User: Which surface does this antibody Fv cover on its target, a bacterial ParE-like toxin domain protein from a type II toxin-antitoxin system?

Target: MKIYQSSLFEKKVKKMTKAEKEALDREVKNIAENPNIGEEKKGDLKGVFVHKFKLKTNLYLLAYRRADKDLELVMIGSHENYYRDLKSYLKSK

Starting design: VH: QVQLVQSGAEVKKPGSSVKVSCKASGYSFDYYSISWVRQAPGQGLEYLGIILIFLDAINYNEKFKGRVTITADKSTSTAYMELSSLRSEDTAVYYCARHPTADDKDFEAMAVWGQGTMVTVSS VL: DVVMTQSPLSLPVTLGQPASISCRSSQSLLDDDGDTLLYWFQQRPGQSPRRLIYEASNRDSGVPDRFSGSGSGTDFTLKISRVEAEDVGVYYCMQDLLRPRTFGQGTKLEIK

Folding the sequences together gives this model.
């Protein structure tokens, strides 16, 4: 399985601390083992899965897509504008 | 002391492939990103792609997608860039560069660069 | 792709005098968090690039305070208050807001 990151994901991870990246690594491994763990979204986000996890007091949302045997990490975020930003990114491509 | 040490110069024929290594030392390799940039003789800098080491997650410049492969080996703290179907215009110095994390106090010193690897493509 | 345009492309300067390099982007480099993702690099003859300025105006550790960056939106400037012999080289701006990352053409600084 190859893992790709979107430009949006790269930008968001750039701002994460090492501790946040460690939590993210564990959750990406869980997704790789079971790609259906996330909630598949509908409408404008069709084909996008969102996996939620906590780190300390923060809730993180990890958006991903499945492509054959591969995984695309689309976005990671932790604030209420998450879905708006995700929709905007996907409309621009 | 943070260092990126690249493999030596290579001379290649058109149509072949080259794989450049970038060995990291002096920091915790897994939690950083490594990018690749090239510079043709007498010309400017051109971005190739990036790998987020801890996830093995890759993003390529679309111009090179299909010809470039970026990988990393955590056990040896080494990143690799392979360019296939080489042409004469691929003659360049290839650099690796490290990107910092947000909680790293050398956040402002993120562009630690390797020494460069000259790749010459000629018949 | 975001086009980064530098001027001048060649900059002869008398030792001890100021130098100014302009960089213009084809799109705003302001991100959603209010950061301006514009970077300056120095490449001395025969050496790898070295980052000087990150996020438009912040000097990297170990960069002399005679270097300063300014600007916002699409127009940016790198200034050297007093050029020294060690400042000879090519200077590049780079944007990190949109992908792919793109560089300016370079400005070759020479002592005349």
């Amino acid at each position: 399985m190859k893992i790709y990151q979107s430009s949006l994901f790269e930008k968001k991870v750039k701002k994460m601390t090492k501790a946040e990246k460690e939590a993210l690594d564990r959750e990406v491994k869980n997704i790789a083992e079971n790609p259906n763990i996330g909630e598949e979204k509908k409408g404008d986000l069709k084909g996008v899965f969102v996996h939620k996890f906590k780190l300390k007091t923060n809730l993180y949302l990890l958006a991903y897509r499945r492509a054959d045997k591969d995984l695309e990490l689309v976005m990671i975020g932790s604030h209420e504008n998450y879905y708006r930003d995700l929709k905007s990114y996907l409309k621009s491509k | 002391q943070v260092q990126l040490v690249q493999s030596g110069a290579e001379v290649k024929k058109p149509g072949s492939s080259v794989k450049v290594s970038c060995k990291a030392s002096g920091y915790s390799f897994d939690y950083y990103s490594i990018s690749w940039v090239r510079q043709a003789p007498g010309q400017g800098l051109e971005y190739l792609g990036i790998i987020l080491i801890f996830l093995d997650a890759i993003n390529y410049n679309e111009k090179f997608k299909g010809r470039v492969t970026i990988t990393a080996d955590k056990s040896t703290s080494t990143a690799y860039m392979e360019l296939s179907s080489l042409r004469s215009e691929d003659t360049a110095v290839y650099y690796c560069a490290r990107h910092p994390t947000a909680d790293d106090k050398d956040f402002e010193a993120m562009a630690v660069w390797g020494q460069g690897t000259m790749v010459t493509v000629s018949s | 792709d975001v086009v980064m345009t530098q001027s001048p492309l060649s900059l002869p300067v008398t030792l001890g005098q100021p130098a100014s390099i302009s960089c213009r982007s084809s799109q705003s480099l302001l991100d959603d968090d209010g950061d301006t993702l514009l970077y300056w690099f120095q490449q001395r003859p025969g050496q790898s690039p070295r980052r000087l300025i990150y996020e438009a105006s912040n000097r990297d550790s170990g960069v002399p305070d005679r270097f300063s960056g300014s600007g916002s939106g699409t127009d940016f400037t790198l200034k050297i208050s007093r050029v020294e012999a060690e400042d000879v080289g090519v200077y590049y701006c780079m944007q990190d807001l949109l992908r792919p990352r793109t560089f300016g053409q370079g400005t070759k600084l020479e002592i005349k």

Advisor: It covers a strand near the target's N-terminus and the lysine-rich helical stretch that follows. Every structure and change in binding described here is computed rather than measured. HC and LC mark residues of the binder's heavy and light chains, and numbering is sequential along each chain.

User: HC Ala102 rests against target Lys15. What does HC Ala102Val do?

Advisor: The modelled interaction gets much weaker, and no reliable pose emerges. The branched valine may need more room than this site offers. The starting design remains the running best.

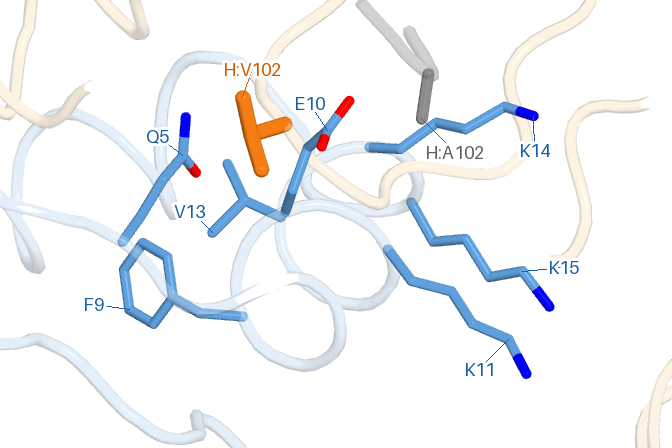
HC Ala102Val overlaid on the earlier pose near target Lys14 and Lys15, with the old side chain gray, the new one orange and target residues blue. Each close-up shows one of several predicted models, with close polar atoms joined by dashes; the discussion ignores those that don't recur across predictions.

User: HC Tyr31 touches target Lys18 and Glu22, and its backbone hydrogen-bonds to Lys21. What about HC Tyr31Ala?

Advisor: This design has a far weaker modelled interaction and is set aside. It cannot be placed with confidence, but a lone methyl group plausibly covers too little of the helix.

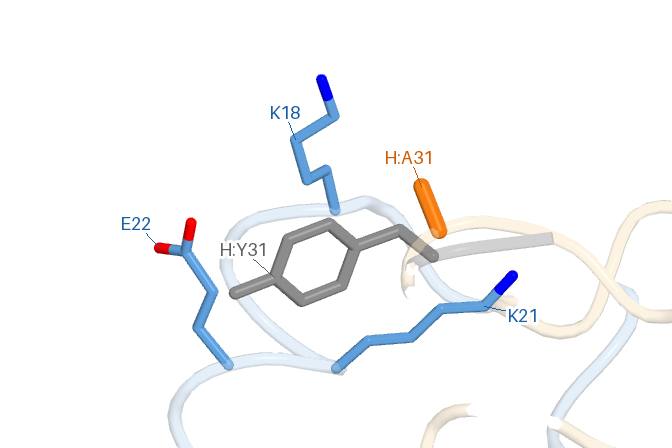
HC Tyr31Ala overlaid on the earlier pose, beside target Lys18, Lys21 and Glu22.

User: HC Ile58 forms backbone hydrogen bonds with target Ile3 and Gln5. How does HC Ile58Leu fare?

Advisor: The modelled interaction gets much stronger, making this the running best. Leucine keeps the strand pairing and reaches target Tyr4. Elsewhere, HC Ala102 gains a backbone bond with target Lys14, while HC Ile50 leaves target Glu10, and LC Asp31 and LC Asp35 lose salt bridges to target Lys15. Nonpolar contact with the tyrosine ring may help in this setting, though the wider rearrangement could matter as much.

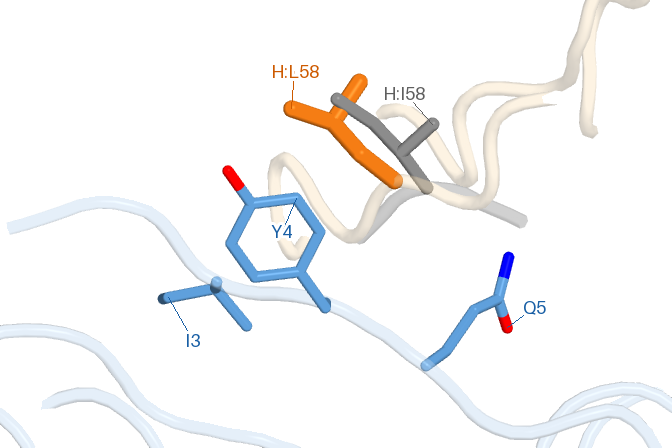
HC Ile58Leu beside target Ile3, Tyr4 and Gln5.

User: In that design, HC Asp103 touches target Thr17. What happens with HC Asp103Glu?

Advisor: It strengthens the modelled interaction and is carried forward. Glutamate still meets target Thr17, and also lies against Lys18 and hydrogen-bonds to its backbone. The extra methylene may make that backbone easier to reach from this loop position.

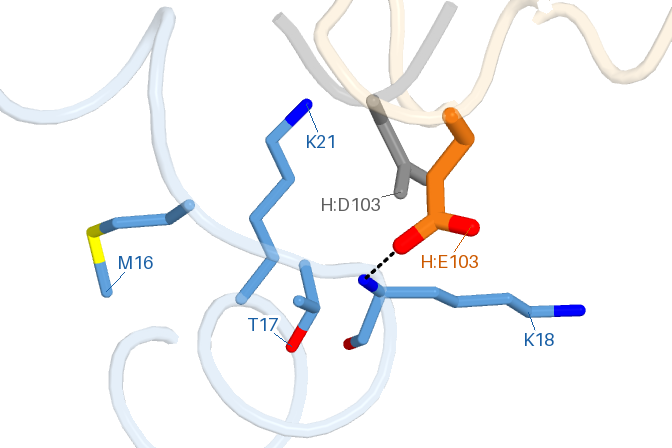
HC Asp103Glu near target Met16, Thr17, Lys18 and Lys21.

User: LC Arg101 makes a salt bridge with target Glu10. What follows from LC Arg101Leu?

Advisor: The modelled interaction weakens, so arginine stays. Leucine finds no lasting contact, and HC Asn59 loses its bond to the target Gln5 backbone. HC Ile50 now touches target Glu10, and salt bridges form with target Lys12 and Lys14, but these apparently do not make up for the lost charge pair and hydrogen bond.

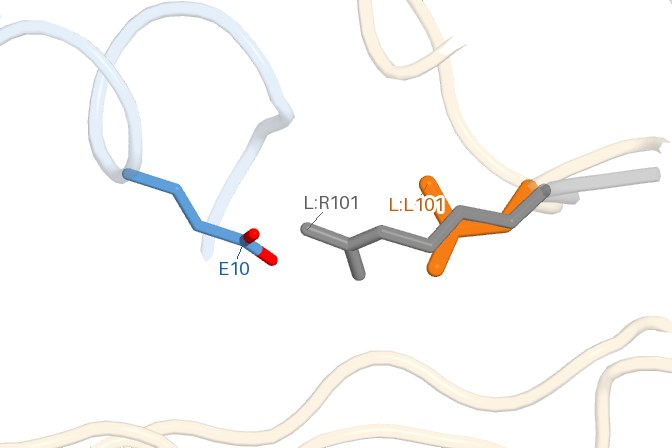
LC Arg101Leu beside target Glu10.

User: HC Ile50 grazes target Gln5 and Glu10, while LC Arg99 touches target Ser7 and forms a salt bridge with Glu10. What about HC Ile50Leu with LC Arg99Phe?

Advisor: The modelled interaction is about the same, and neither substitution is kept. The leucine contacts target Glu10, and the phenylalanine spreads over Gln5, Ser6, Ser7 and Glu10. Aspartates in the first LC loop gain contacts with target Lys11 and Lys12, while HC Asn59 loses its hydrogen bond. These gains and losses may cancel, but the two substitutions cannot be judged separately.

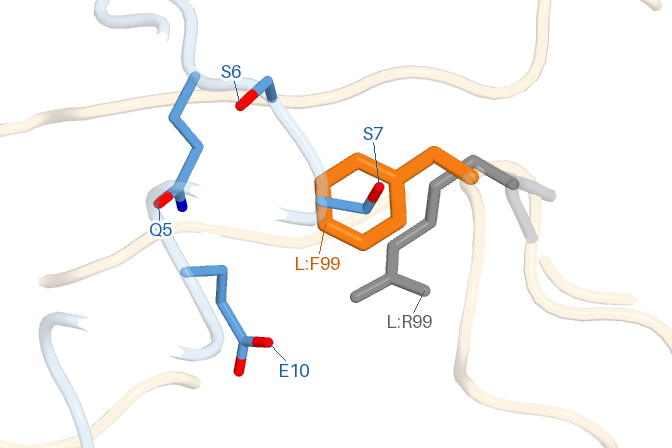
LC Arg99Phe with target Gln5, Ser6, Ser7 and Glu10.

User: HC Leu58 pairs with the backbone of target Ile3 and Gln5 and touches Tyr4. What does HC Leu58Pro do?

Advisor: It gives a weaker modelled interaction, so leucine remains. Proline retains the contacts with target Tyr4 and Gln5 but loses the bond to Ile3, probably because it has no backbone amide hydrogen to donate. Among other shifts, HC Ala102 loses its backbone bond with target Lys14.

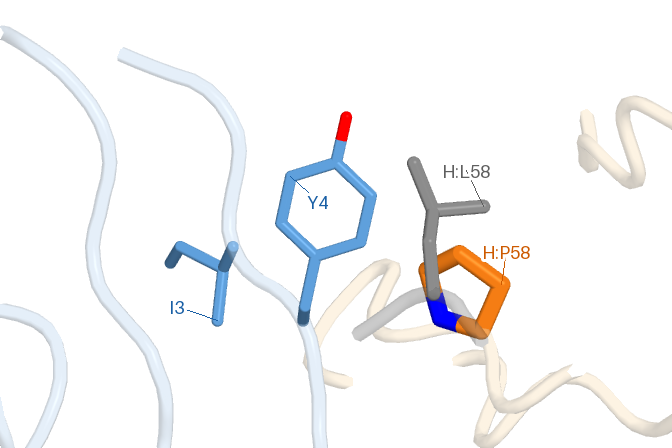
HC Leu58Pro next to target Ile3 and Tyr4.

User: HC Phe54 lies against target Val13, Lys21 and Asp25. How does HC Phe54Tyr compare?

Advisor: There is little change in the modelled interaction, and the running best stands. Tyrosine keeps target Val13 and Lys21 but leaves Asp25. Nearby contacts are traded, with HC Tyr31 gaining a hydrogen bond to target Glu22 and HC Leu55 leaving target Val28. The added hydroxyl seems tolerated without offering a net benefit.

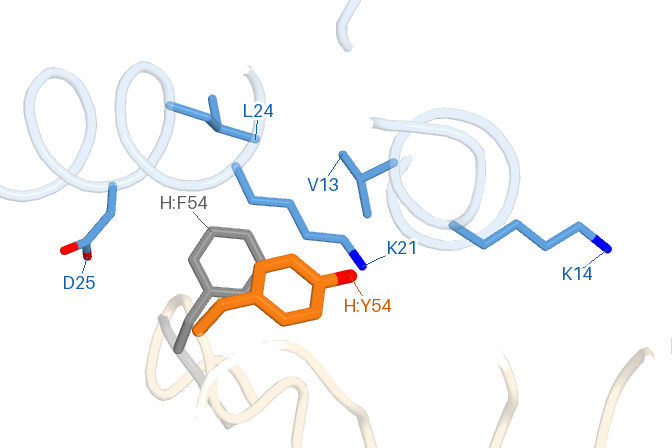
HC Phe54Tyr near target Val13, Lys21 and Asp25.

User: Next to that phenylalanine, HC Leu55 sits among target Phe9, Leu24, Asp25 and Val28. What if HC Phe54Asp and HC Leu55Ile come together?

Advisor: The modelled interaction becomes far weaker, with no dependable pose, and both are dropped. Aspartate would replace a nonpolar ring with a negative charge near target Asp25, and isoleucine's branching might fit the hydrophobic patch poorly. Either or both could be responsible.

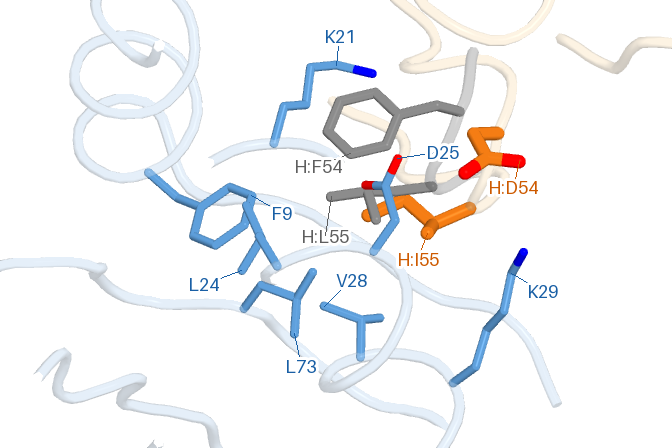
HC Phe54Asp and HC Leu55Ile with target Phe9, Lys21, Leu24, Asp25 and Val28.

User: HC Phe54 still touches target Val13, Lys21 and Asp25, and HC Glu108 has no steady partner on the target. What about HC Phe54Ile with HC Glu108Gly?

Advisor: Together they make the modelled interaction stronger, giving a new running best. Isoleucine meets target Lys21, Glu22 and Asp25, and the glycine backbone hydrogen-bonds to target Lys14. HC Tyr31 gains a bond to target Glu22, while HC Leu55 loses target Val28. A smaller nonpolar side chain may suit the helix, and glycine may let its loop turn toward the lysine, but neither can be credited alone.

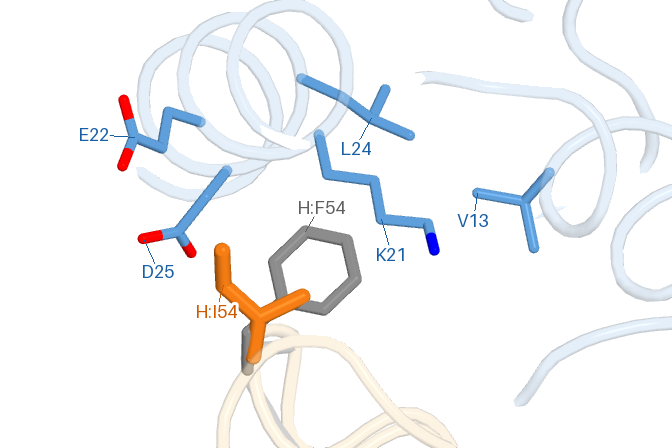
HC Phe54Ile near target Val13, Lys21, Glu22 and Asp25.

User: HC Pro100 only brushes target Lys14. What comes of HC Pro100Gly?

Advisor: The modelled interaction holds roughly steady, and proline is retained. Glycine makes no stable contact. HC Phe107 gains contact with target Lys14 and LC Asp33 with target Lys11, but HC Glu103 and HC Gly108 lose their hydrogen bonds. A looser loop may simply be exchanging contacts.

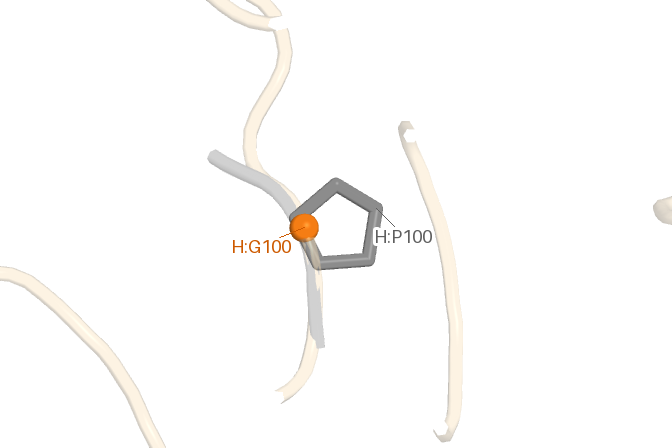
HC Pro100Gly, with no target residue close enough to be drawn.

User: HC Ala57 touches target Gln5 and bonds to it through its own backbone, and HC Leu58 runs along target Ile3, Tyr4 and Gln5. How do HC Ala57Leu and HC Leu58Tyr fare together?

Advisor: A much weaker modelled interaction results, so neither is kept. The new leucine touches target Ile3, Gln5, Phe9 and Leu73 but lacks alanine's hydrogen bond, while tyrosine preserves the contacts at its position. HC Ile54 loses target Asp25, and HC Leu55 trades target Phe9 for Val28. The added bulk may displace the loop, showing that touching more residues need not mean a better fit.

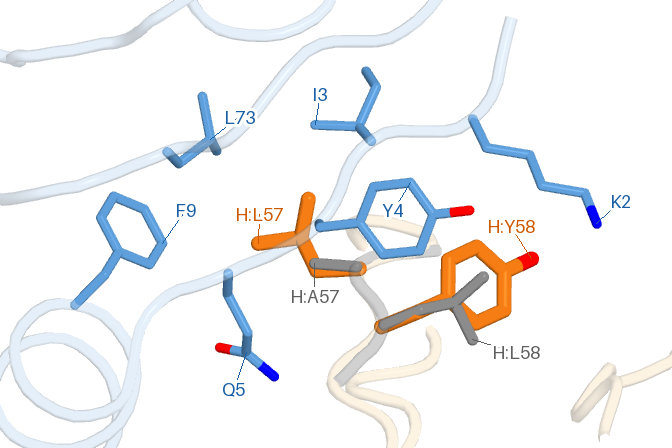
HC Ala57Leu and HC Leu58Tyr with target Ile3, Tyr4, Gln5, Phe9 and Leu73.

User: HC Ile50 makes only glancing contact with target Gln5 and Glu10. What does HC Ile50Tyr do?

Advisor: The modelled interaction gets weaker, and isoleucine stays. Tyrosine touches and hydrogen-bonds to both target residues, while HC Asn59 loses its bond to the target Gln5 backbone. Crowding is possible, but the contacts do not clearly explain the result.

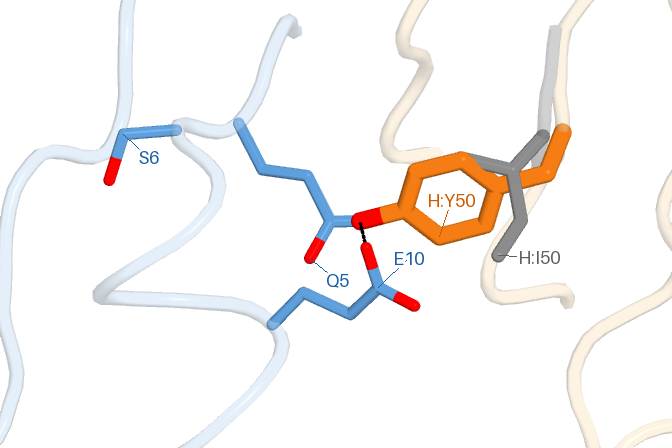
HC Ile50Tyr beside target Gln5, Ser6 and Glu10.

User: HC Ser28 skims target Lys18, and HC Leu58 pairs with the target strand and touches Tyr4. What about HC Ser28Thr with HC Leu58Ile?

Advisor: They leave the modelled interaction essentially unchanged and are not carried forward. Threonine has no steady contact, and isoleucine keeps the backbone pairing but loses target Tyr4. Leucine's large earlier advantage therefore seems to depend on the surrounding design, unless the threonine masks a loss.

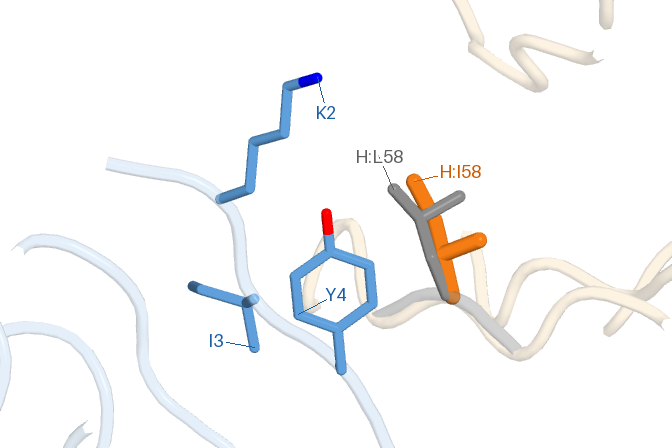
HC Leu58Ile beside target Lys2, Ile3 and Tyr4.

User: HC Tyr31 now touches target Lys18 and Glu22, hydrogen-bonds to Glu22, and bonds through its backbone to Lys21. How does HC Tyr31Thr turn out?

Advisor: The modelled interaction is much the same, so tyrosine remains. Threonine gives up target Glu22 but keeps Lys18 and the bond to Lys21, and HC Leu55 regains target Val28. The ring thus appears dispensable here. Threonine may supply enough surface where alanine did not, although alanine was tried in a different background.

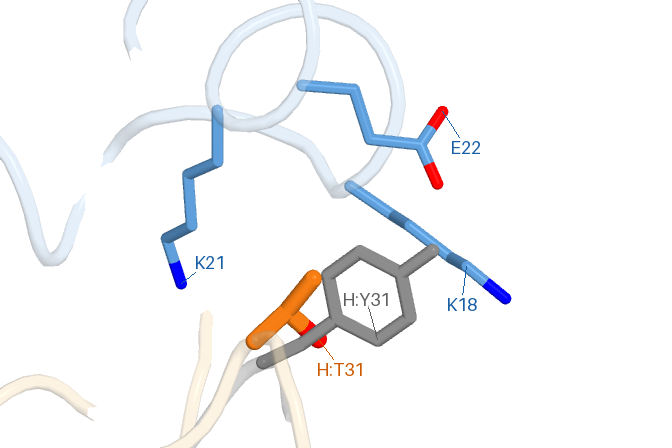
HC Tyr31Thr near target Lys18, Lys21 and Glu22.

User: HC Glu103 lies against target Lys18 and bonds to its backbone. What happens with HC Glu103Asp?

Advisor: No clear difference appears in the modelled interaction, and glutamate is kept. Aspartate makes the same contacts and also touches target Thr17. The longer side chain probably helps only when the shorter one cannot reach target Lys18.

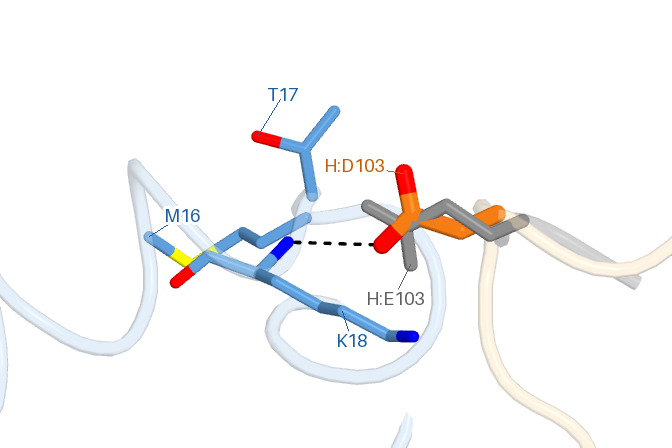
HC Glu103Asp with target Met16, Thr17 and Lys18.

User: Which design is best overall?

Advisor: It is the one carrying HC Phe54Ile, HC Ile58Leu, HC Asp103Glu and HC Glu108Gly. Its modelled interaction is much stronger than the starting design's, and its interface is predicted with confidence.

Final design: VH: QVQLVQSGAEVKKPGSSVKVSCKASGYSFDYYSISWVRQAPGQGLEYLGIILIILDALNYNEKFKGRVTITADKSTSTAYMELSSLRSEDTAVYYCARHPTAEDKDFGAMAVWGQGTMVTVSS VL: DVVMTQSPLSLPVTLGQPASISCRSSQSLLDDDGDTLLYWFQQRPGQSPRRLIYEASNRDSGVPDRFSGSGSGTDFTLKISRVEAEDVGVYYCMQDLLRPRTFGQGTKLEIK

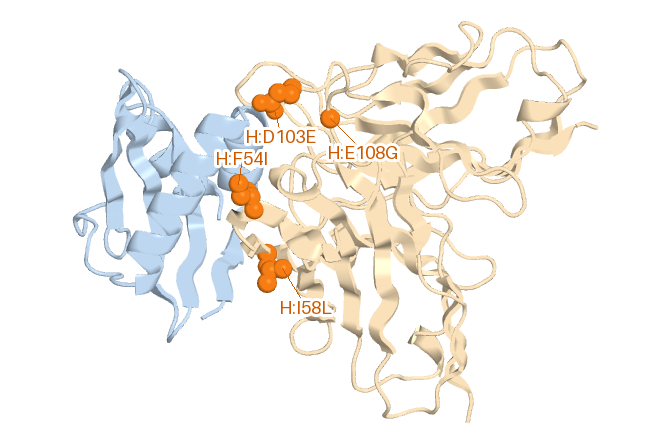
The whole final complex, with the target pale blue, the binder pale orange and side chains that differ from the start as orange spheres.

User: What does this target want from a binder?

Advisor: Along the target strand, the predictions favor backbone pairing of Ile3 and Gln5 with HC position 58. Leucine there also reaches target Tyr4, though isoleucine can serve in some settings, and the best design keeps a small alanine at HC position 57. Over the helices, they favor nonpolar side chains, with HC Leu55 against target Phe9 and Leu24 and isoleucine or an aromatic ring at HC position 54. HC position 31 seems to need enough side chain to meet target Lys18, as tyrosine and threonine do.

From target Lys14 to Lys18, the favored arrangement relies on hydrogen bonds involving backbone atoms, made by a small HC Ala102, a flexible HC Gly108 and either acidic residue at HC position 103. Charge pairing completes the site, with LC Arg101 facing target Glu10 and LC aspartates facing target Lys11 and Lys15.

The predictions disfavor alanine at HC position 31, tyrosine at HC 50, proline at HC 58, valine at HC 102 and leucine in place of LC Arg101. They also disfavor two combinations: added bulk at both HC 57 and HC 58, and aspartate at HC 54 alongside isoleucine at HC 55.